# A nanobody against a Bacteroidota ATPase

A phenylalanine on one of the target's helices is the landmark of this site, with two of the nanobody's loops and the tip of a third gathered around it. The target is a protein from Bacteroidota annotated as an ATPase, possibly a single domain of it, and the binder is a 126-residue nanobody.

Target sequence: MNEALTILDAVPACTVINTRIMHAPKDQVFSAWAEPDLLKKWWGPNGFSNSFHLFDFSEGGRWSFIMHGPDGRNYPNESQFVKINPPELIVLNHLSNPKFQVQASFEELPDDRTRLGFTMIFPTEEECNALRAFVHEKNEENFNRLEAVLSGM

Starting nanobody: QVQLQESGGGLVQAGGSLRLSCAASERLSDLLAAGWFRQGPGKEREFAAAIILASGITYYADSVKGRFTISRDNDKNTVYLQMNSLKPDDTAVYYCAAIMTLYNVDTSEEEDYDYWGQGTQVTVSS

Structure prediction before any mutation:
């Protein structure tokens, strides 16, 4: 499977999905992903912070950064954007281990709300089964952090 | 900061059984995985077993498969290693280890483990 060239099918056995209704307009929620000064504030589970080395927000662009864990351990991270359709869709490949694709979708709802879909697609059913419960819980933490950023805008 | 403390090591005759315990200072649900590594006399530390703590999925080195069982009790924040049919070659210091996050995860690779216990000696007499 060549993730660098393909938007993957979200086969249920290989996929973890989180959704949340954000109380902000679609363009505003999308901007929290598109602007590095906003994205670095919420990306990752509780206790993590980020130092961006490279953030080329374009199709094929690279996103290189270090995640700083709550106990001081650093996790180098490399991703590549596959598709960007503002303000509707962002697809990126997580190139460092573990490998997976993220598909973020932004659906307009009434009253200046947005349904955010966050789909993670793993290379195998075995890896997805092993990581599913942990990843789903940590993605919910990530959404809480995103809500906090949006509320302060 | 996660602290890990092993217990249950000791001397046992070949063919016998022993259960190791590893108490964690944090909830197991805040960790991705736990594992056991061992270092025999004059040998490099090697992988023995791992468990993905949320799912319960387990992995074993070929040398222990079928004889060792890793498990956990989330209510007690404790990981276990049940060792059956012990052989003299199982003599080692056994280390409990844990991985905090999914980044750089290979549960058989000791470099991917973030936290380590001090080890407990297991000696299997012939």

Numbering runs sequentially along each chain and follows no antibody scheme. All structures and outcomes here are computed predictions, untested at the bench.

The phenylalanine is target F134. The binder's CDR1 and CDR2 lie against its helix, which includes N129, A130 and L131. CDR3 reaches from there across the target's strands, at M67, R73, Y75 and H94, and its loops, at F48, P70 and P98. Each mutant is made from the best design so far and compared with it.

## CDR1 and the start of CDR3

L31A is expected to be a weaker binder. The binder's L31, in CDR1, only grazes target F134, yet with alanine there the model cannot place the nanobody with confidence. So slight a contact does not explain the loss, and the leucine stays.

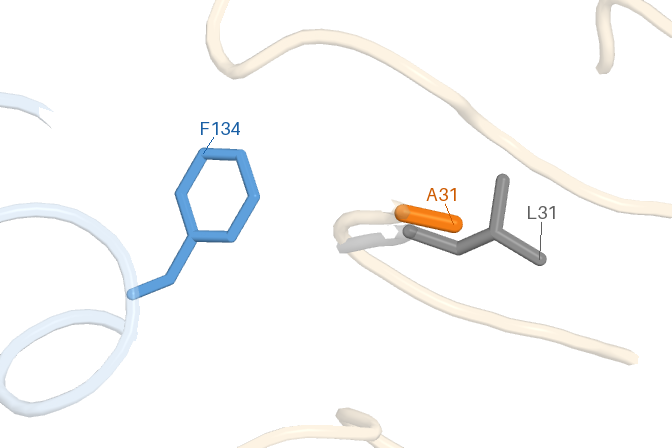
L31A beside target F134, with the old side chain in gray, the new one in orange and target residues in blue. Here and below, any dashes link polar atoms that lie close in one sampled model; the description keeps to bonds found in a majority of the models.

Y59F+M100N is also expected to bind more weakly. Binder Y59, in CDR2, just brushes target A130, while binder M100, in CDR3, rests on target P70. The mutant has no reliable docked position. A polar asparagine may be a poor partner for a proline ring, but the tyrosine loses its hydroxyl at the same time, so neither mutation can be blamed alone.

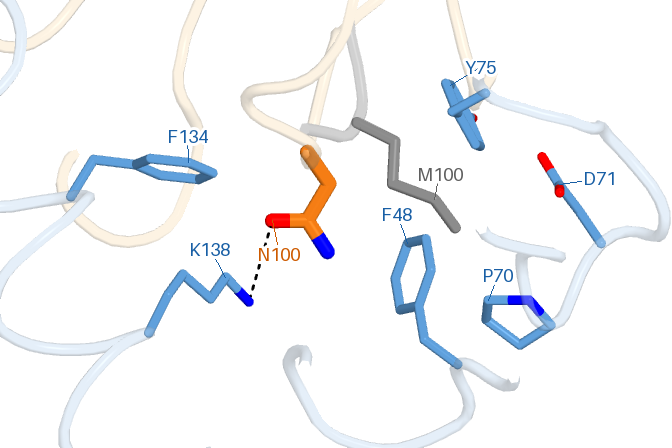
M100N among target F48, P70, D71, Y75, F134 and K138.

For L31F+T101K, the prediction is again a weaker binder. Beforehand, binder L31 sits at the fringe of target F134, and T101 in CDR3 lies against the rings of target F48 and Y75. Afterwards, no convincing complex emerges. A long, charged lysine could be hard to fit where a compact threonine sat, though the bulkier residue at 31 may contribute too.

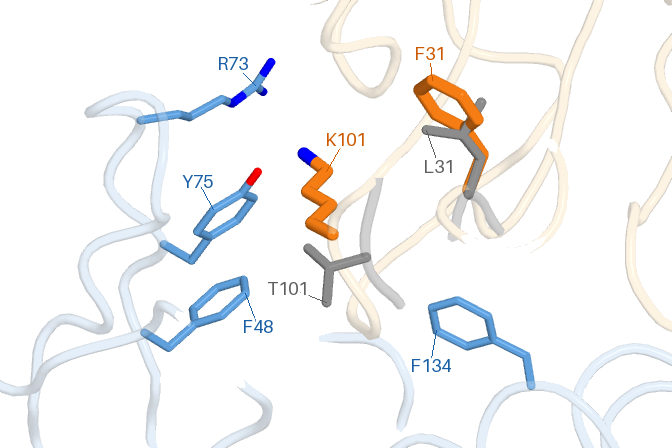
L31F and T101K with target F48, R73, Y75 and F134.

## The far end of CDR3

Y113K is expected to make a weaker binder. The binder's Y113 hydrogen-bonds to target R73 through its backbone, which lysine could in principle do as well. Even so, the mutant's placement is uncertain, and that bond alone does not tell us why.

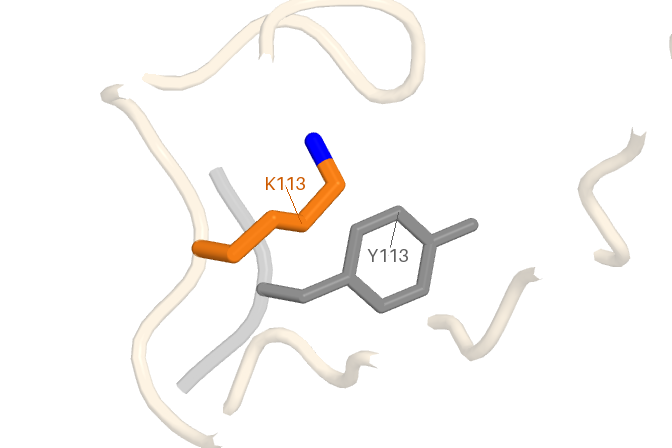
Y113K, with no target residue near enough to be drawn.

Y113D, with the opposite charge, is likewise predicted to be weaker. Aspartate might seem a natural partner for target R73, but the original contact is through the main chain, and the mutant yields no dependable complex. Since both charges fare poorly, I suspect the tyrosine helps hold CDR3 in shape.

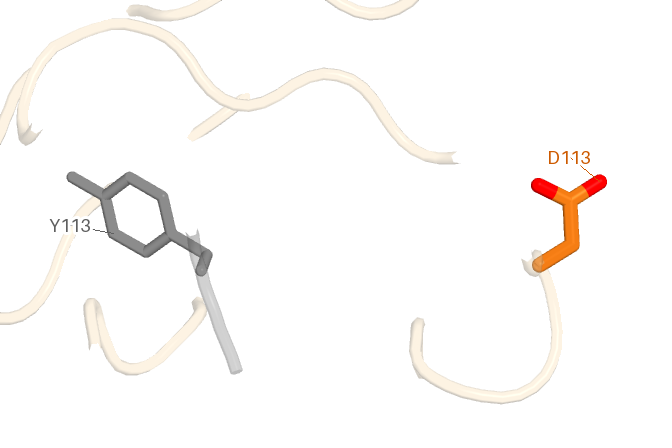
Y113D, shown without target residues because none lies close enough.

## Along the target helix

S55I is expected to be a weaker binder. The binder's S55, in CDR2, hydrogen-bonds to the backbone of target A130, and with isoleucine the nanobody no longer docks convincingly. The likely reason is that isoleucine removes the hydroxyl and puts a branched hydrocarbon close against the helix.

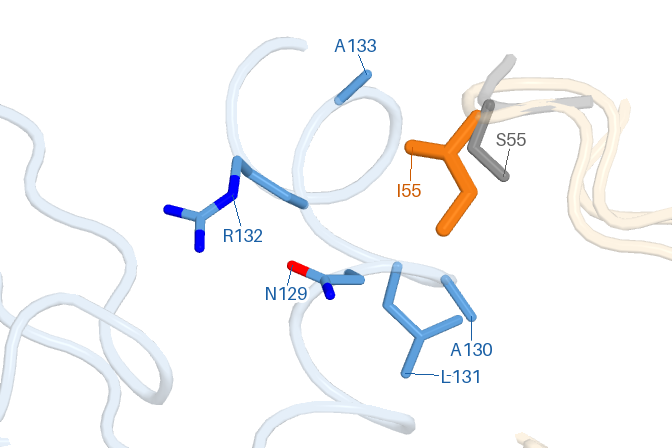
S55I beside target N129, A130, L131, R132 and A133.

With L32R, expected binding also weakens. Binder L32, in CDR1, nestles against target L131 and F134, whereas the arginine mutant has no well-defined position on the target. This hydrophobic patch probably offers too little compensation for burying a charge.

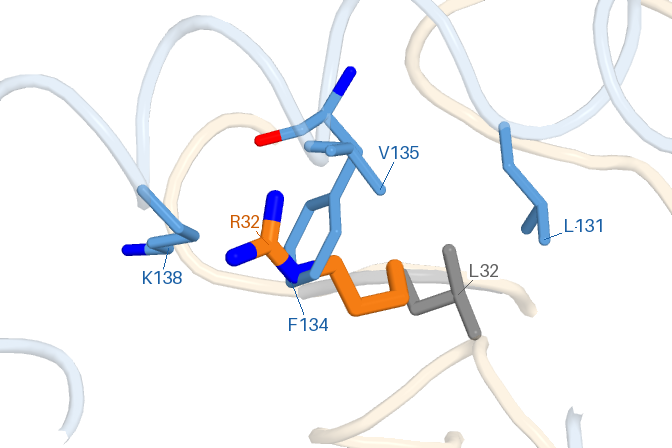
L32R with target L131, F134, V135 and K138.

I57T is expected to be a far stronger binder. In CDR2, isoleucine lies against target N129 and A130, and the smaller threonine keeps only A130. CDR3 shifts too: binder N104 gains a hydrogen bond to the backbone of target P76, while binder Y103 loses its contact with target Y75. Threonine keeps the branched shape with less bulk and more polarity, which may let the whole nanobody seat better, though the local contacts hardly account for so large a gain. This mutant becomes the best design so far.

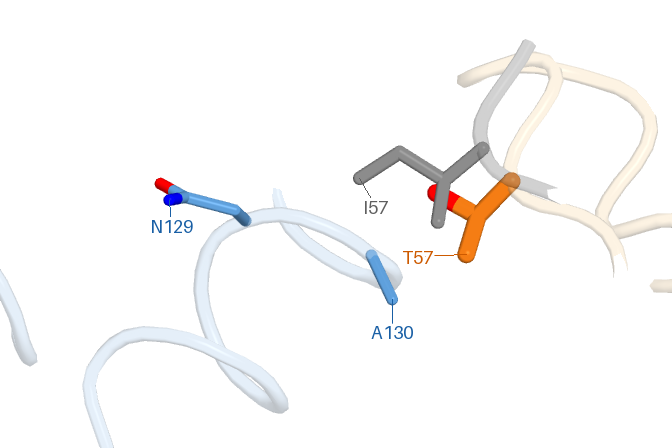
I57T next to target N129 and A130.

## The middle of CDR3

Y103N+Y113M, made with T57 in place, is expected to be a far weaker binder. The binder's Y103 lies against target M67, N77 and H94, and Y113 makes its backbone bond to target R73. The model finds no trustworthy arrangement for the mutant. Asparagine cannot cover the surface that an aromatic ring does, but position 113 has already proved sensitive, so either mutation or both could be responsible.

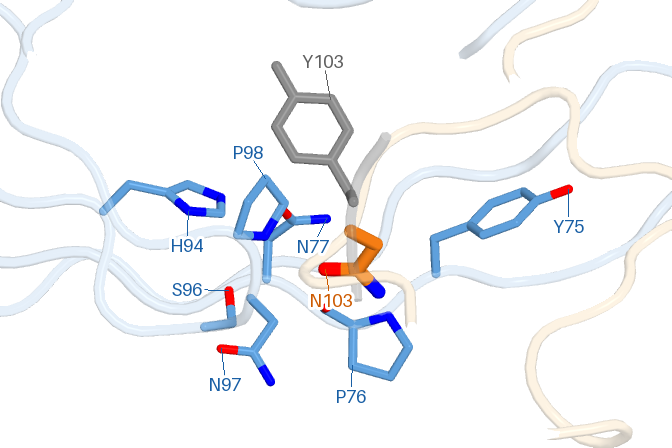
Y103N among target Y75, P76, N77, H94, S96, N97 and P98.

A far weaker binder is also expected from T101D+L102Q. Binder T101 sits against target F48 and Y75, and L102 against target P98 and F134. With a charge and an amide in their places, the complex cannot be modelled with confidence. Burying polar groups among these rings is probably costly, although the two effects cannot be separated.

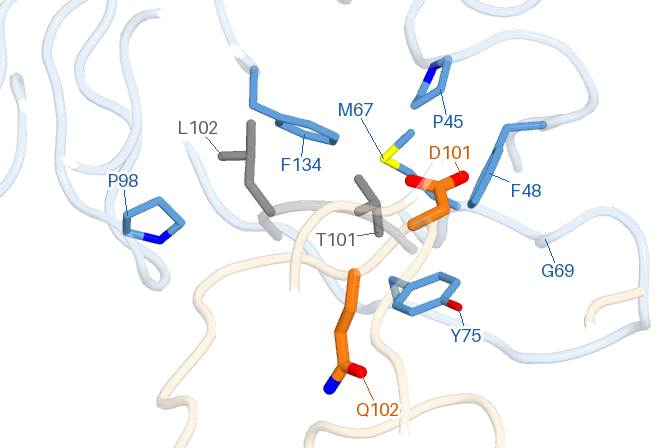
T101D and L102Q with target F48, M67, Y75, P98 and F134.

L102M+Y103F is expected to be a stronger binder. At binder position 102, leucine touches target P98 and F134, while methionine keeps P98 and trades F134 for target F100, L131 and V135. At 103, phenylalanine keeps target M67 and H94 and exchanges N77 for the target's F100. Binder I52 meanwhile loses touch with target A130.

A flexible methionine and a ring without its hydroxyl plausibly fit further into the hydrophobic space between helix and strands. The credit belongs to the pair, and both mutations are carried forward.

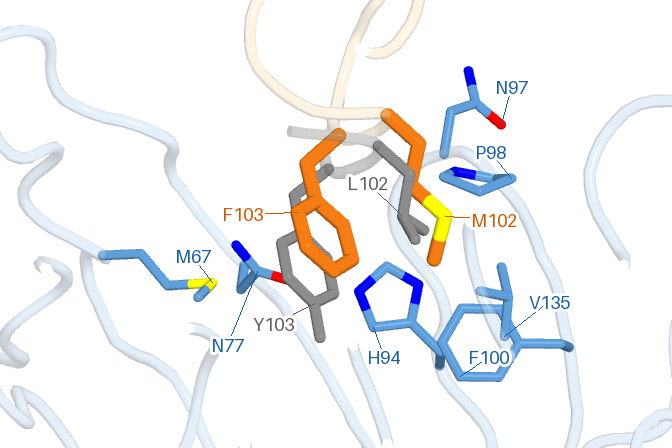
L102M and Y103F among target M67, N77, H94, N97, P98, F100 and V135.

## Around F134, R73 and P70

L32M is expected to bind about as well as the best design so far. Binder L32 now rests on target F134 alone, and methionine does the same, as one might expect of a similarly hydrophobic residue. Elsewhere, an unfavorable approach between binder D30 and target E141 disappears, but so does the contact of binder T101 with target F48. These changes may offset each other, and the leucine is retained.

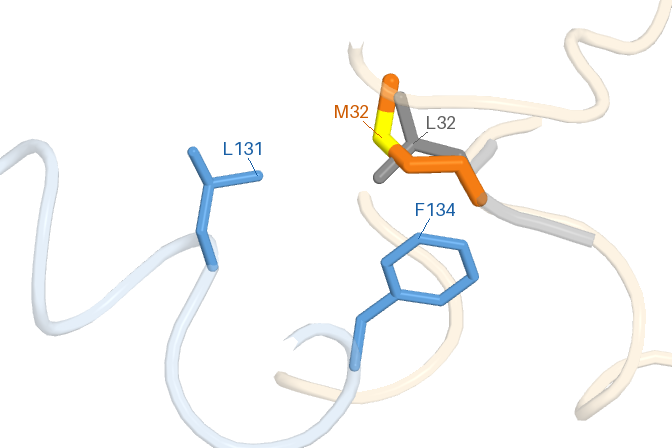
L32M beside target L131 and F134.

Y113D, repeated in this newer background, is expected to be a far weaker binder. Binder Y113 by now makes only glancing contact with target R73, yet aspartate again leaves the docking unresolved. The contacts do not explain this, which fits the idea that the tyrosine matters to the nanobody's own structure.

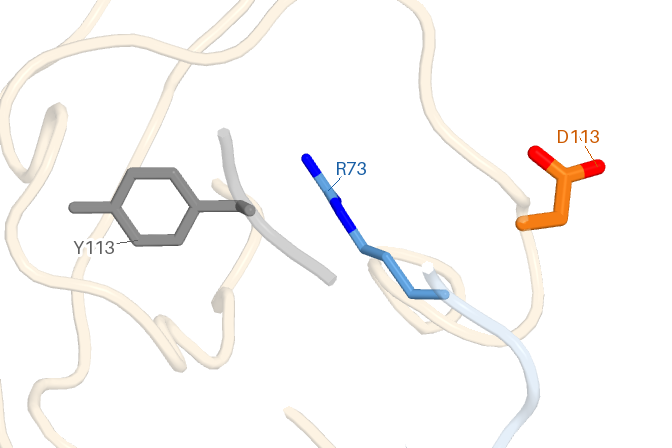
Y113D near target R73.

M100L is expected to give a stronger binder. The binder's methionine lies against target F48 and P70, and leucine keeps both partners, so the contacts offer no direct explanation. Leucine is similarly nonpolar but less flexible, and may lose less freedom on settling there. It joins the best design so far.

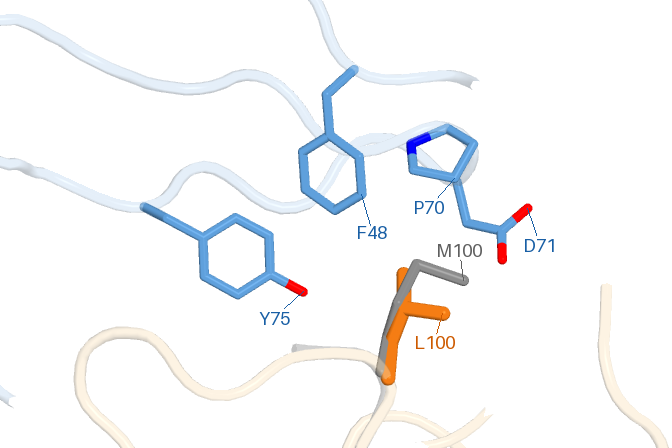
M100L with target F48, P70, D71 and Y75.

L31R is expected to be a stronger binder, and is kept. Arginine, like the leucine it replaces, only skims target F134, but the neighboring binder D30 gains a backbone hydrogen bond to target K138. No salt bridge from R31 appears, so the benefit may come from a small adjustment of CDR1. Alanine was tried here in an earlier background, and phenylalanine only alongside another mutation, so this position gives no simple rule.

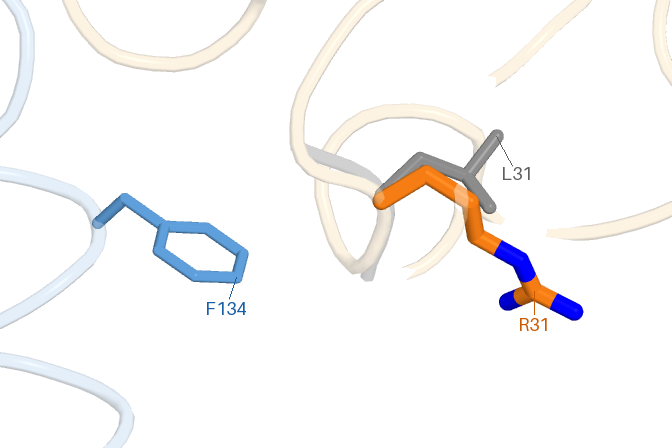
L31R beside target F134.

## The assembled interface

The best design overall carries L31R+I57T+M100L+L102M+Y103F. It is expected to be a far stronger binder than the starting nanobody, and its interface is modelled with confidence.

Its sequence: QVQLQESGGGLVQAGGSLRLSCAASERLSDRLAAGWFRQGPGKEREFAAAIILASGTTYYADSVKGRFTISRDNDKNTVYLQMNSLKPDDTAVYYCAAILTMFNVDTSEEEDYDYWGQGTQVTVSS

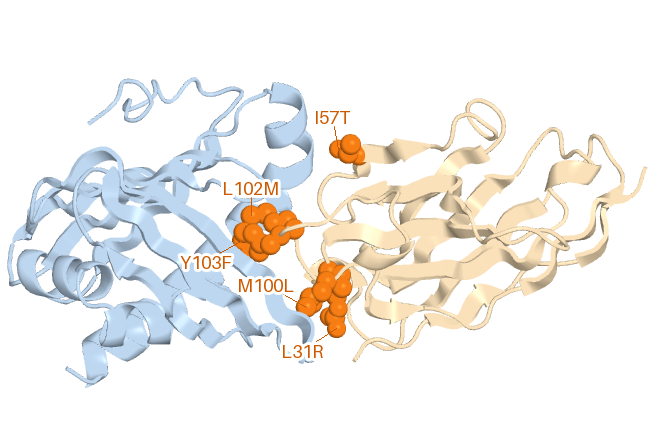
The whole final complex, with the target in pale blue, the binder in pale orange and the side chains that differ from the start as orange spheres.

## What this target wants

The predictions favor a largely nonpolar CDR3 core at binder positions 100 to 103. Leucine at 100 covers target F48 and P70, and a compact threonine at 101 meets F48 and Y75. Methionine at 102 reaches target P98, L131, F134 and V135, while phenylalanine at 103 lies against M67, Y75, H94 and P98. Every mutant that puts a charge or an amide into this stretch is predicted to be weaker, although each carries a second mutation.

Along the helix, the models favor leucine or methionine at binder position 32, against target F134. They also favor small hydroxyl-bearing residues at binder 55 and 57, beside target A130, and arginine at the peripheral position 31.

Polar contacts surround the core, though these binder residues are never mutated. Binder N104 hydrogen-bonds to the backbones of target P76 and N97, and binder Y115 bonds to target D71. Binder D112 and D114 form salt bridges with target R73, as binder R27 does with target E137, despite the like charge of binder D30 nearby.

The predictions argue against arginine at binder position 32, a bulky hydrophobic residue at 55, and a charge in place of Y113, even though that tyrosine makes little contact with the target.